The DUF6881 domain-containing protein from Archangiaceae posed a problem of mixed chemistry: at this site, leucine, methionine and proline side chains on loops lay beside acidic and basic residues on strands and helices. A nanobody had to cover the greasy groups without stranding the polar ones away from water.

Target: MRYSAVRWLHPGQDFPVLLLSEHDDAGWEQRKVDVYRDGRVGFADAQEAHETQLACVRIPGLDDVAKEMAFDPTVLTREEFEHHWARRKSGGTDYWKSVLRSHGRTPGP

Starting nanobody, numbered sequentially along its chain: QLQLVESGGGLVQAGGSMRLSCAASRNTDYYTVGWHRQAPGKQRELVAKILGDRTNYADSVKGRFTISRDNTKNTVYLQMNSLKVEDTAVYYCAAFDIETGEIYWGQGTQVTVSS

Folding the sequences together gives this model.
């Protein structure tokens, strides 16, 4: 399993600005949390989808993500991902705005 | 508007080294700065990029090329070592404004690696 945080660098409010993902070793997304500038989130796994869905294409590695100038990927630990995943439903906008700040993303109103 | 000027290209023998420079008209702290290259008959591809202290490289250049930034000179460098003939291309500096989503390109500099 591979864990990543991808900053999506764009000025808008309608797409996530931080993408938290779990991928298997073949590059298939298993879980995700998409964080928006105002602290809203989408999340998905094999059983449930809320405001997003699992990717339908494989990601071979973060270097492929980084080919886009608008994407800034970093590696997460399993522990960091599990902490955020556990809060996908119970985390409020204040929690997710703090997660944005810890990744260098300024939250919106 | 951000202006970018590349320099440092030229002819080099395989196995040699070369450093490219990308001088920006202003500070690039809020830009991702990247080097792209385009060989004849091929698509332009990202070679390396830098945002803050974070760098990323294409697989074909990992371990051979290093991107770095000198904010006191508003300049981004690409140090190219162990050059191969397949590195022959026009190299372009690009800056992506992380706030607006706009991308700015330099004019390009030719790198030719001879066997």
């Amino acid at each position: 399993m591979r864990y990543s945080a991808v900053r999506w660098l764009h000025p808008g409010q309608d797409f996530p600005v931080l993408l938290l993902s779990e991928h298997d070793d073949a590059g298939w997304e298993q879980r995700k949390v998409d964080v928006y500038r105002d602290g809203r989130v989408g999340f998905a796994d094999a059983q449930e989808a809320h405001e997003t869905q699992l990717a339908c294409v494989r990601i071979p590695g973060l270097d492929d993500v980084a080919k886009e100038m608008a994407f800034d990927p970093t590696v997460l630990t399993r522990e960091e991902f599990e902490h955020h995943w556990a809060r996908r439903k119970s985390g409020g906008t204040d929690y997710w705005k703090s997660v944005l700040r810890s990744h260098g993303r300024t939250p919106g109103p | 508007q951000l202006q970018l000027v590349e320099s440092g290209g030229g002819l080099v023998q395989a196995g040699g080294s070369m450093r490219l420079s990308c001088a920006a008209s202003r500070n690039t702290d809020y830009y991702t700065v990247g080097w792209h290259r385009q060989a004849p008959g091929k698509q332009r591809e990202l070679v390396a990029k830098i945002l803050g202290d974070r760098t990323n490289y294409a697989d074909s250049v990992k371990g051979r090329f290093t991107i770095s930034r000198d904010n006191t000179k508003n300049t981004v460098y690409l140090q190219m070592n162990s050059l191969k003939v397949e590195d022959t291309a026009v190299y372009y500096c690009a800056a992506f404004d992380i706030e607006t989503g706009e991308i700015y390109w330099g004019q390009g500099t030719q790198v030719t690696v001879s066997s």

All structures and changes in binding were computed, with none measured in the lab. Each variant was compared with the baseline, the best design up to that point.

## Variant 1: I98A/E99W

The I98A/E99W replacements sharply reduced predicted affinity. In the binder's CDR3, I98 had rested against target L9, while E99 grazed target P11. The variant could not be placed reliably, and neither replacement could be blamed individually.

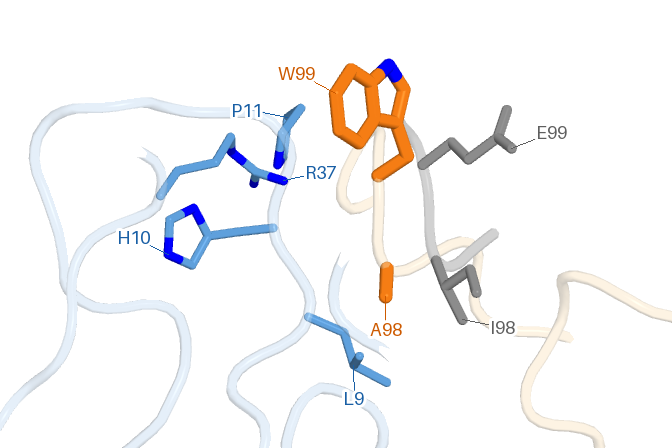
I98A/E99W laid onto the earlier pose, with old side chains gray, new ones orange, and target L9, H10, P11 and R37 blue. Here and below, any dashes link polar atoms that lie close in one sampled model; the description keeps to bonds found in a majority of the models.

## Variant 2: E99W

With E99W alone, the modelled hold on the target was looser. The binding geometry became uncertain, which glutamate's marginal contact with target P11 did little to explain.

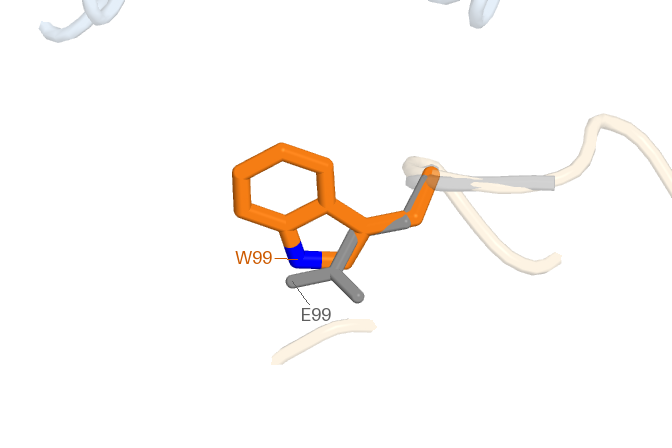
E99W laid onto the earlier pose, with no target residue close enough to draw.

## Variant 3: R54L

R54L was worth a look because it severely impaired predicted binding. This CDR2 arginine had lain against target D72 and T74, forming a salt bridge with D72 despite the nearby positive charge of target R7. Leucine gave no dependable pose, plausibly because it offered this polar patch no partner.

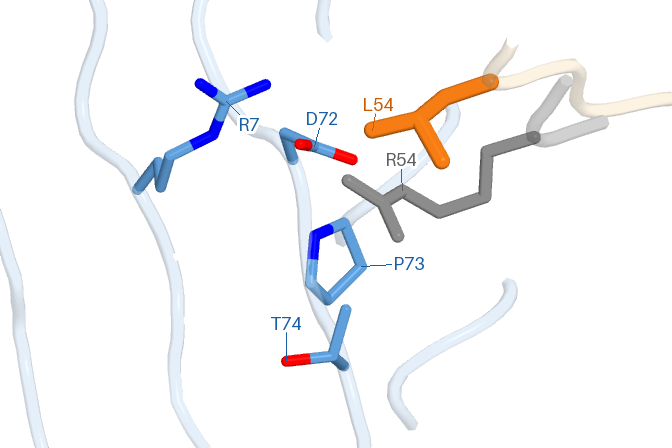
R54L beside target R7, D72, P73 and T74.

## Variant 4: D29G/E99L

For D29G/E99L, the interface was predicted to bind far worse. D29, in CDR1, had made no consistent target contact, and E99 only a glancing one, so the contacts did not explain why the variant lacked a clear binding mode.

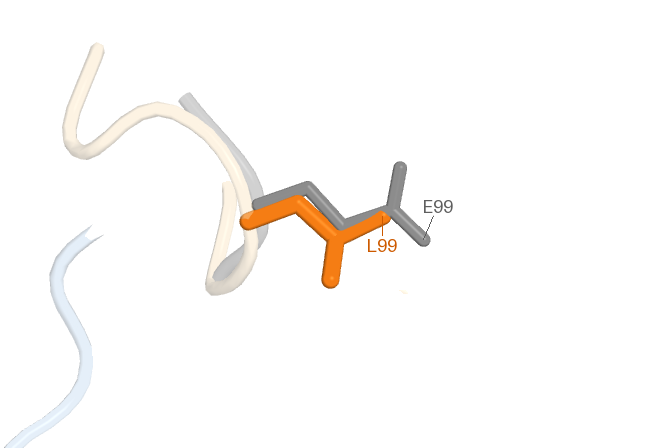
E99L laid onto the earlier pose, with no target residue within drawing range.

## Variant 5: N56Y

The N56Y replacement was roughly neutral for predicted affinity. Asparagine and tyrosine at this CDR2 position both leaned on target A66, and the larger ring found no additional partner. The starting design remained the baseline.

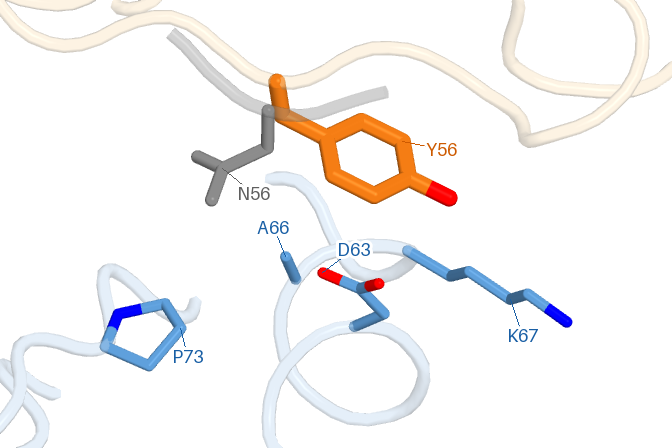
N56Y near target D63, A66, K67 and P73.

## Variant 6: T32K

After T32K, the computed hold was much looser. T32, in CDR1, had surrounded target M69 together with binder H36, K49 and F96. No convincing pose emerged, perhaps because a long, charged side chain was a poor neighbour for the nonpolar methionine.

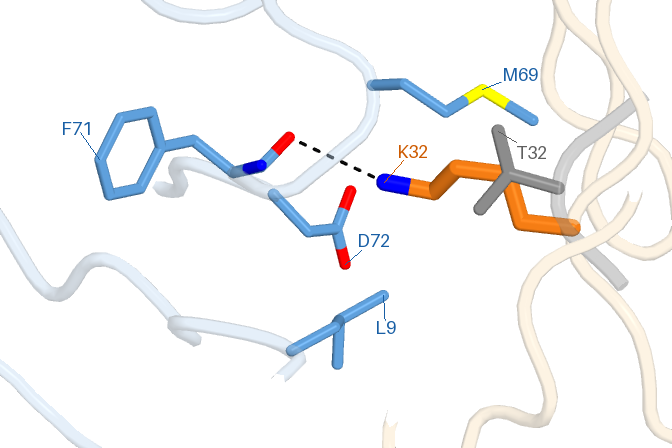
T32K with target L9, M69, F71 and D72.

## Variant 7: N56Y/F96Y

N56Y/F96Y merited attention because it improved predicted binding, and both replacements entered the baseline. In CDR3, Y96 kept phenylalanine's packing against target L9, M69 and A70 and added a hydrogen bond to the L9 backbone. Binder Y56 now reached target D63 as well as A66.

Since N56Y alone had been neutral, the gain probably came from F96Y or from the pair acting together. Tyrosine could supply a polar bond while preserving the ring that already fitted.

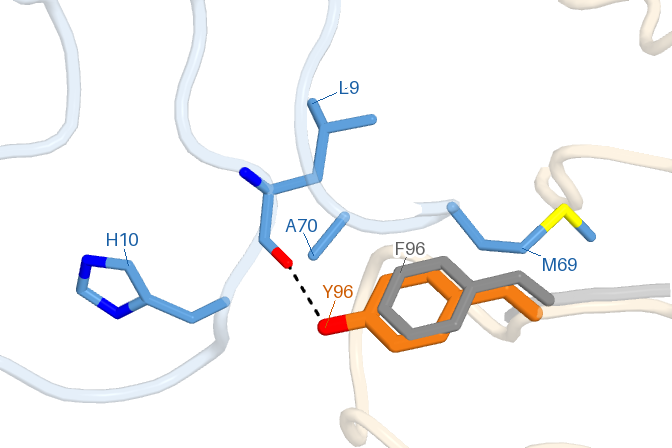
F96Y among target L9, H10, M69 and A70.

## Variant 8: G101M

For G101M, the modelled interface bound better, and the replacement was carried forward. Glycine in CDR3 had only brushed target P11, whereas methionine lay against both H10 and P11, probably burying more of that loop.

Other contacts shifted too. Binder L51 moved from target D72 to L9, R54 gained packing against target D72, and I98 reached target H10, while binder K62 lost its salt bridge to target D63.

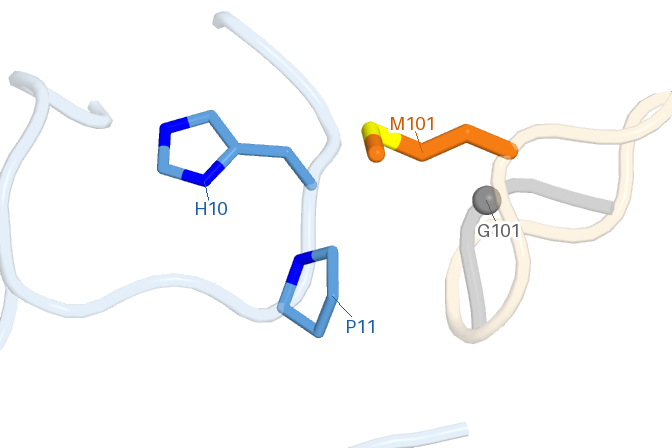
G101M beside target H10 and P11.

## Variant 9: Y30M/E99Q

The Y30M/E99Q replacements left predicted affinity about the same and were not kept. In CDR1, Y30 had skimmed target P107, G108 and P109, and methionine settled against P107. E99 packed against target P109 in this baseline, whereas glutamine only grazed P11 and G108. The gain and loss may have cancelled.

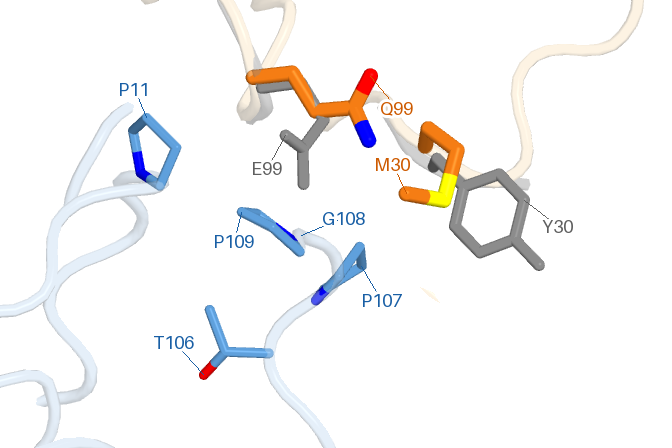
Y30M/E99Q near target P11 and T106 through P109.

## Variant 10: K49L/R54Y

With K49L/R54Y, the predicted hold was far looser. K49, in CDR2, had hydrogen-bonded to the backbone of target A66, E68 and F71. Leucine could not donate those bonds, nor could tyrosine reproduce the salt bridge from R54 to target D72. Either loss might have explained the unresolved pose.

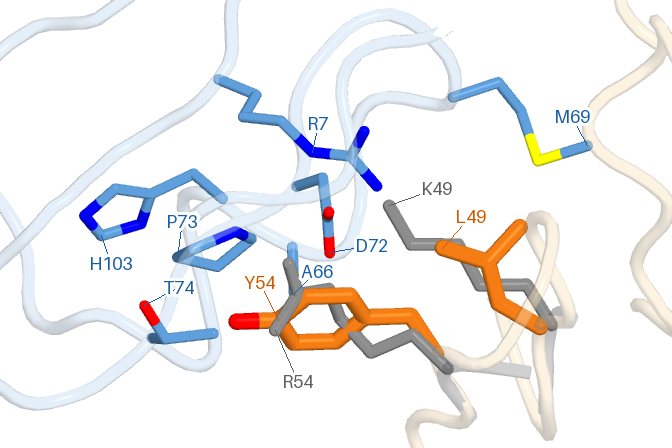
K49L/R54Y laid onto the earlier pose, near target R7, A66, M69 and D72.

## Variant 11: R54E

R54E was of interest because it impaired computed binding. Reversing the charge created a salt bridge with target R7 but set an acid beside target D72, and the packing against D72 and T74 disappeared. Of the two opposite charges, D72 appeared to be the more useful partner.

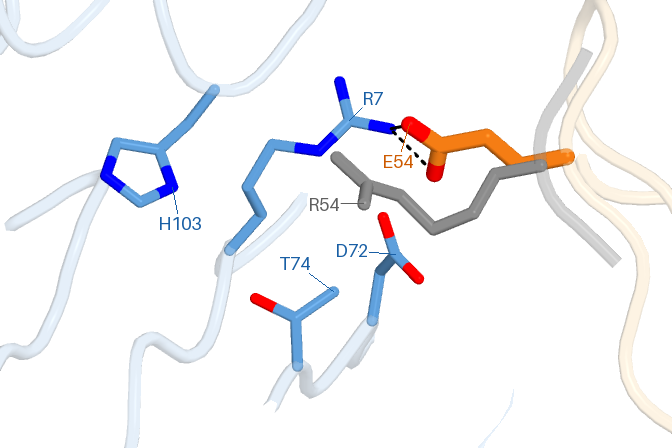
R54E with target R7, D72, T74 and H103.

## Variant 12: T32D/G34Y

The T32D/G34Y interface was expected to bind much worse. Both CDR1 positions had bordered target M69, threonine closely and glycine faintly. The variant had no trustworthy placement; burying a charge or crowding the methionine with a ring could each have been responsible.

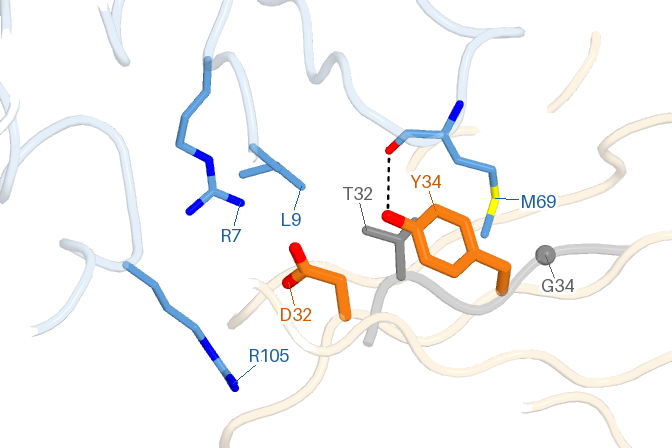
T32D/G34Y near target R7, L9, M69 and R105.

## Variant 13: Y56S/Y96M

The Y56S/Y96M replacements greatly reduced predicted affinity. In this baseline, each tyrosine combined packing with a hydrogen bond to the target backbone, Y56 at D63 and Y96 at L9. Removing both rings left the pose uncertain and their separate contributions unknown.

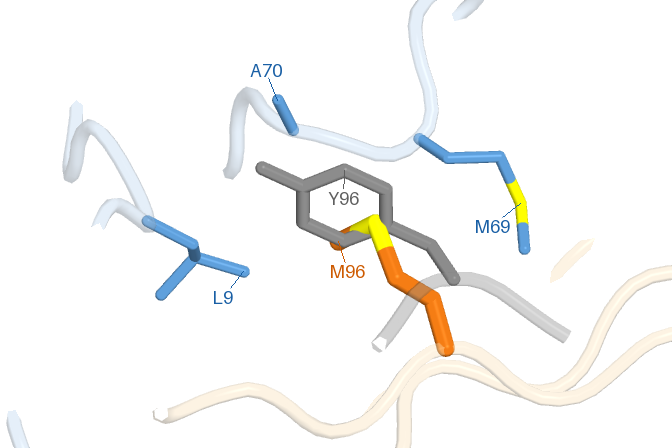
Y96M beside target L9, M69 and A70.

## Variant 14: Y96N

After Y96N, the modelled hold was much looser. No reliable arrangement remained. Asparagine could form hydrogen bonds, but was probably too short and polar to replace a ring spanning target L9, M69 and A70.

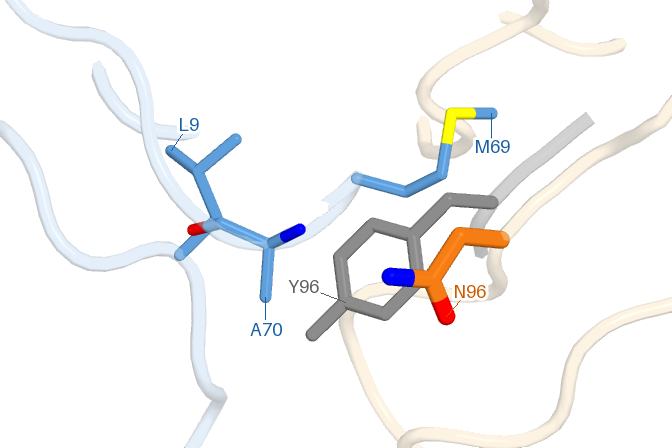
Y96N beside target L9, M69 and A70.

## Variant 15: Y30V/K49Y

Y30V/K49Y deserved a look because it badly impaired predicted binding. Y30 had touched the target only lightly, whereas K49 had bonded to its backbone. That made the lysine's loss the likelier reason for the ill-defined complex, although it was not tested alone.

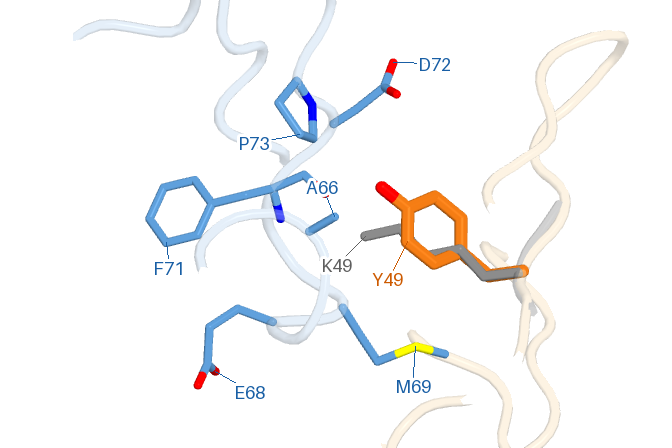
K49Y laid onto the earlier pose, near target A66, E68, M69 and F71.

## Variant 16: R54Q/A94L

For R54Q/A94L, the computed interface bound worse. Glutamine gave up the salt bridge and scarcely reached target R7 and D72, while leucine in CDR3 turned a faint contact with target M69 into packing. The lost polar contact may have outweighed that packing, but the effects were not separated.

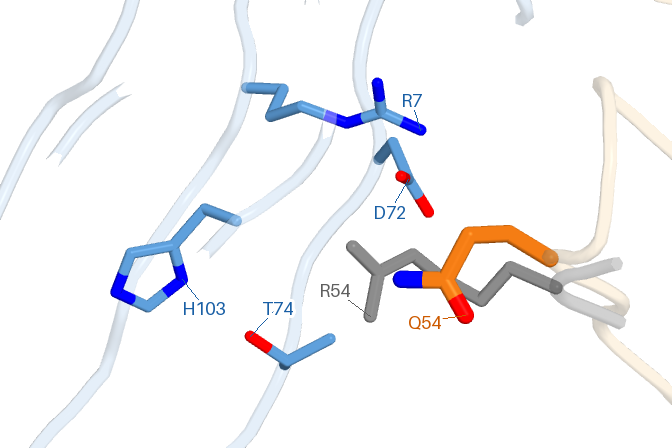
R54Q with target R7, D72, T74 and H103.

## Variant 17: K49D/R54N

The K49D/R54N replacements steeply lowered predicted affinity. Both positive charges were removed, and no credible pose was found. Aspartate was presumably ill suited to the target backbone oxygens that K49 had engaged, and asparagine could not form a salt bridge with target D72.

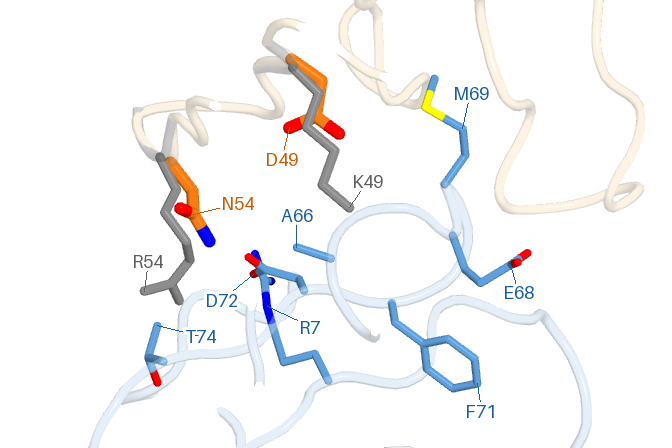
K49D/R54N laid onto the earlier pose, near target A66, E68, F71 and D72.

## Variant 18: R54H

With R54H, the predicted hold was neither appreciably tighter nor looser, so arginine stayed. Histidine still packed against target D72, exchanged the salt bridge for a hydrogen bond, and avoided the like charge near target R7. A polar bond to D72 apparently sufficed without a full charge.

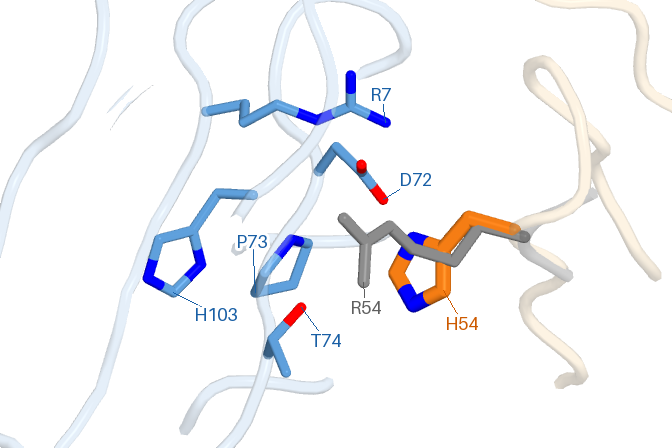
R54H near target R7, D72, T74 and H103.

## Variant 19: I98A

I98A was worth examining because it improved predicted binding, and it joined the baseline. Isoleucine had contacted target L9 and H10; alanine contacted L9 and P107. Binder Y30 also gained packing against target R105, and L51 against target D72.

The smaller side chain may have let the surfaces settle together. Its earlier appearance, in a much poorer variant, had involved E99W and a different baseline, so context seemed to matter.

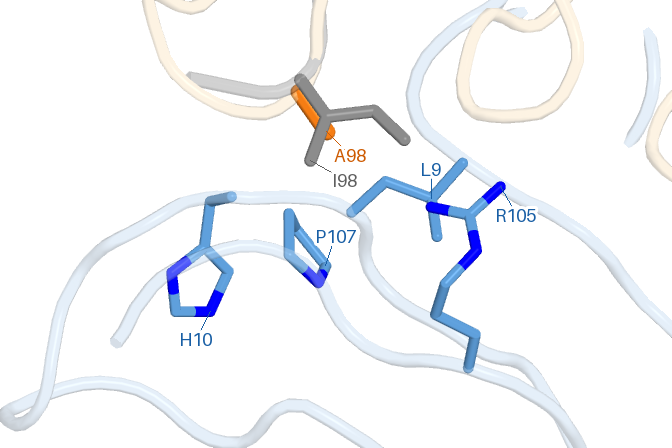
I98A among target L9, H10, R105 and P107.

## What the predictions favored

The best design carried N56Y/F96Y/I98A/G101M. It was predicted to bind far better than the starting nanobody, with moderate confidence in the modelled interface.

Final nanobody: QLQLVESGGGLVQAGGSMRLSCAASRNTDYYTVGWHRQAPGKQRELVAKILGDRTYYADSVKGRFTISRDNTKNTVYLQMNSLKVEDTAVYYCAAYDAETMEIYWGQGTQVTVSS

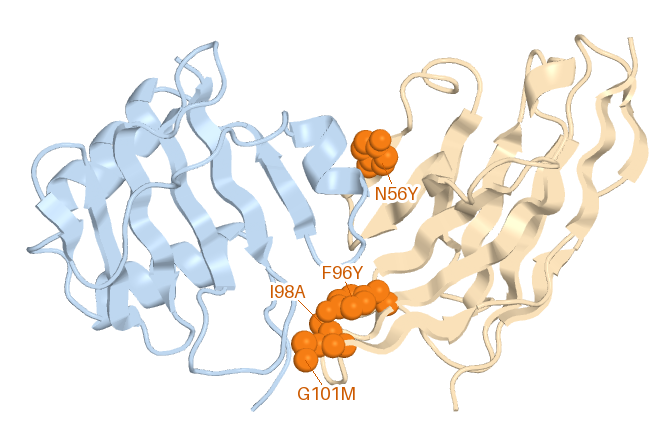
The whole final complex, with the target pale blue, the binder pale orange and the changed side chains as orange spheres.

The predictions favored a binder that enclosed target M69 with T32, H36, K49 and Y96 while bonding to the nearby backbone. That meant lysine at binder position 49 for target A66, E68 and F71, and tyrosine at 96 for target L9, accompanied by tyrosine at 56 against target D63 and A66. Binder position 54 did best with arginine or histidine as a polar partner for target D72. In CDR3, methionine at 101 covered target H10 and P11, and a small alanine suited 98.

The changes to avoid, by the same predictions, were leucine or glutamate at binder position 54, lysine at 32, tryptophan at 99 and loss of the ring at 96. Replacing K49 was also disfavored, as was adding an acid and a bulky ring beside target M69, although that evidence came only from paired replacements.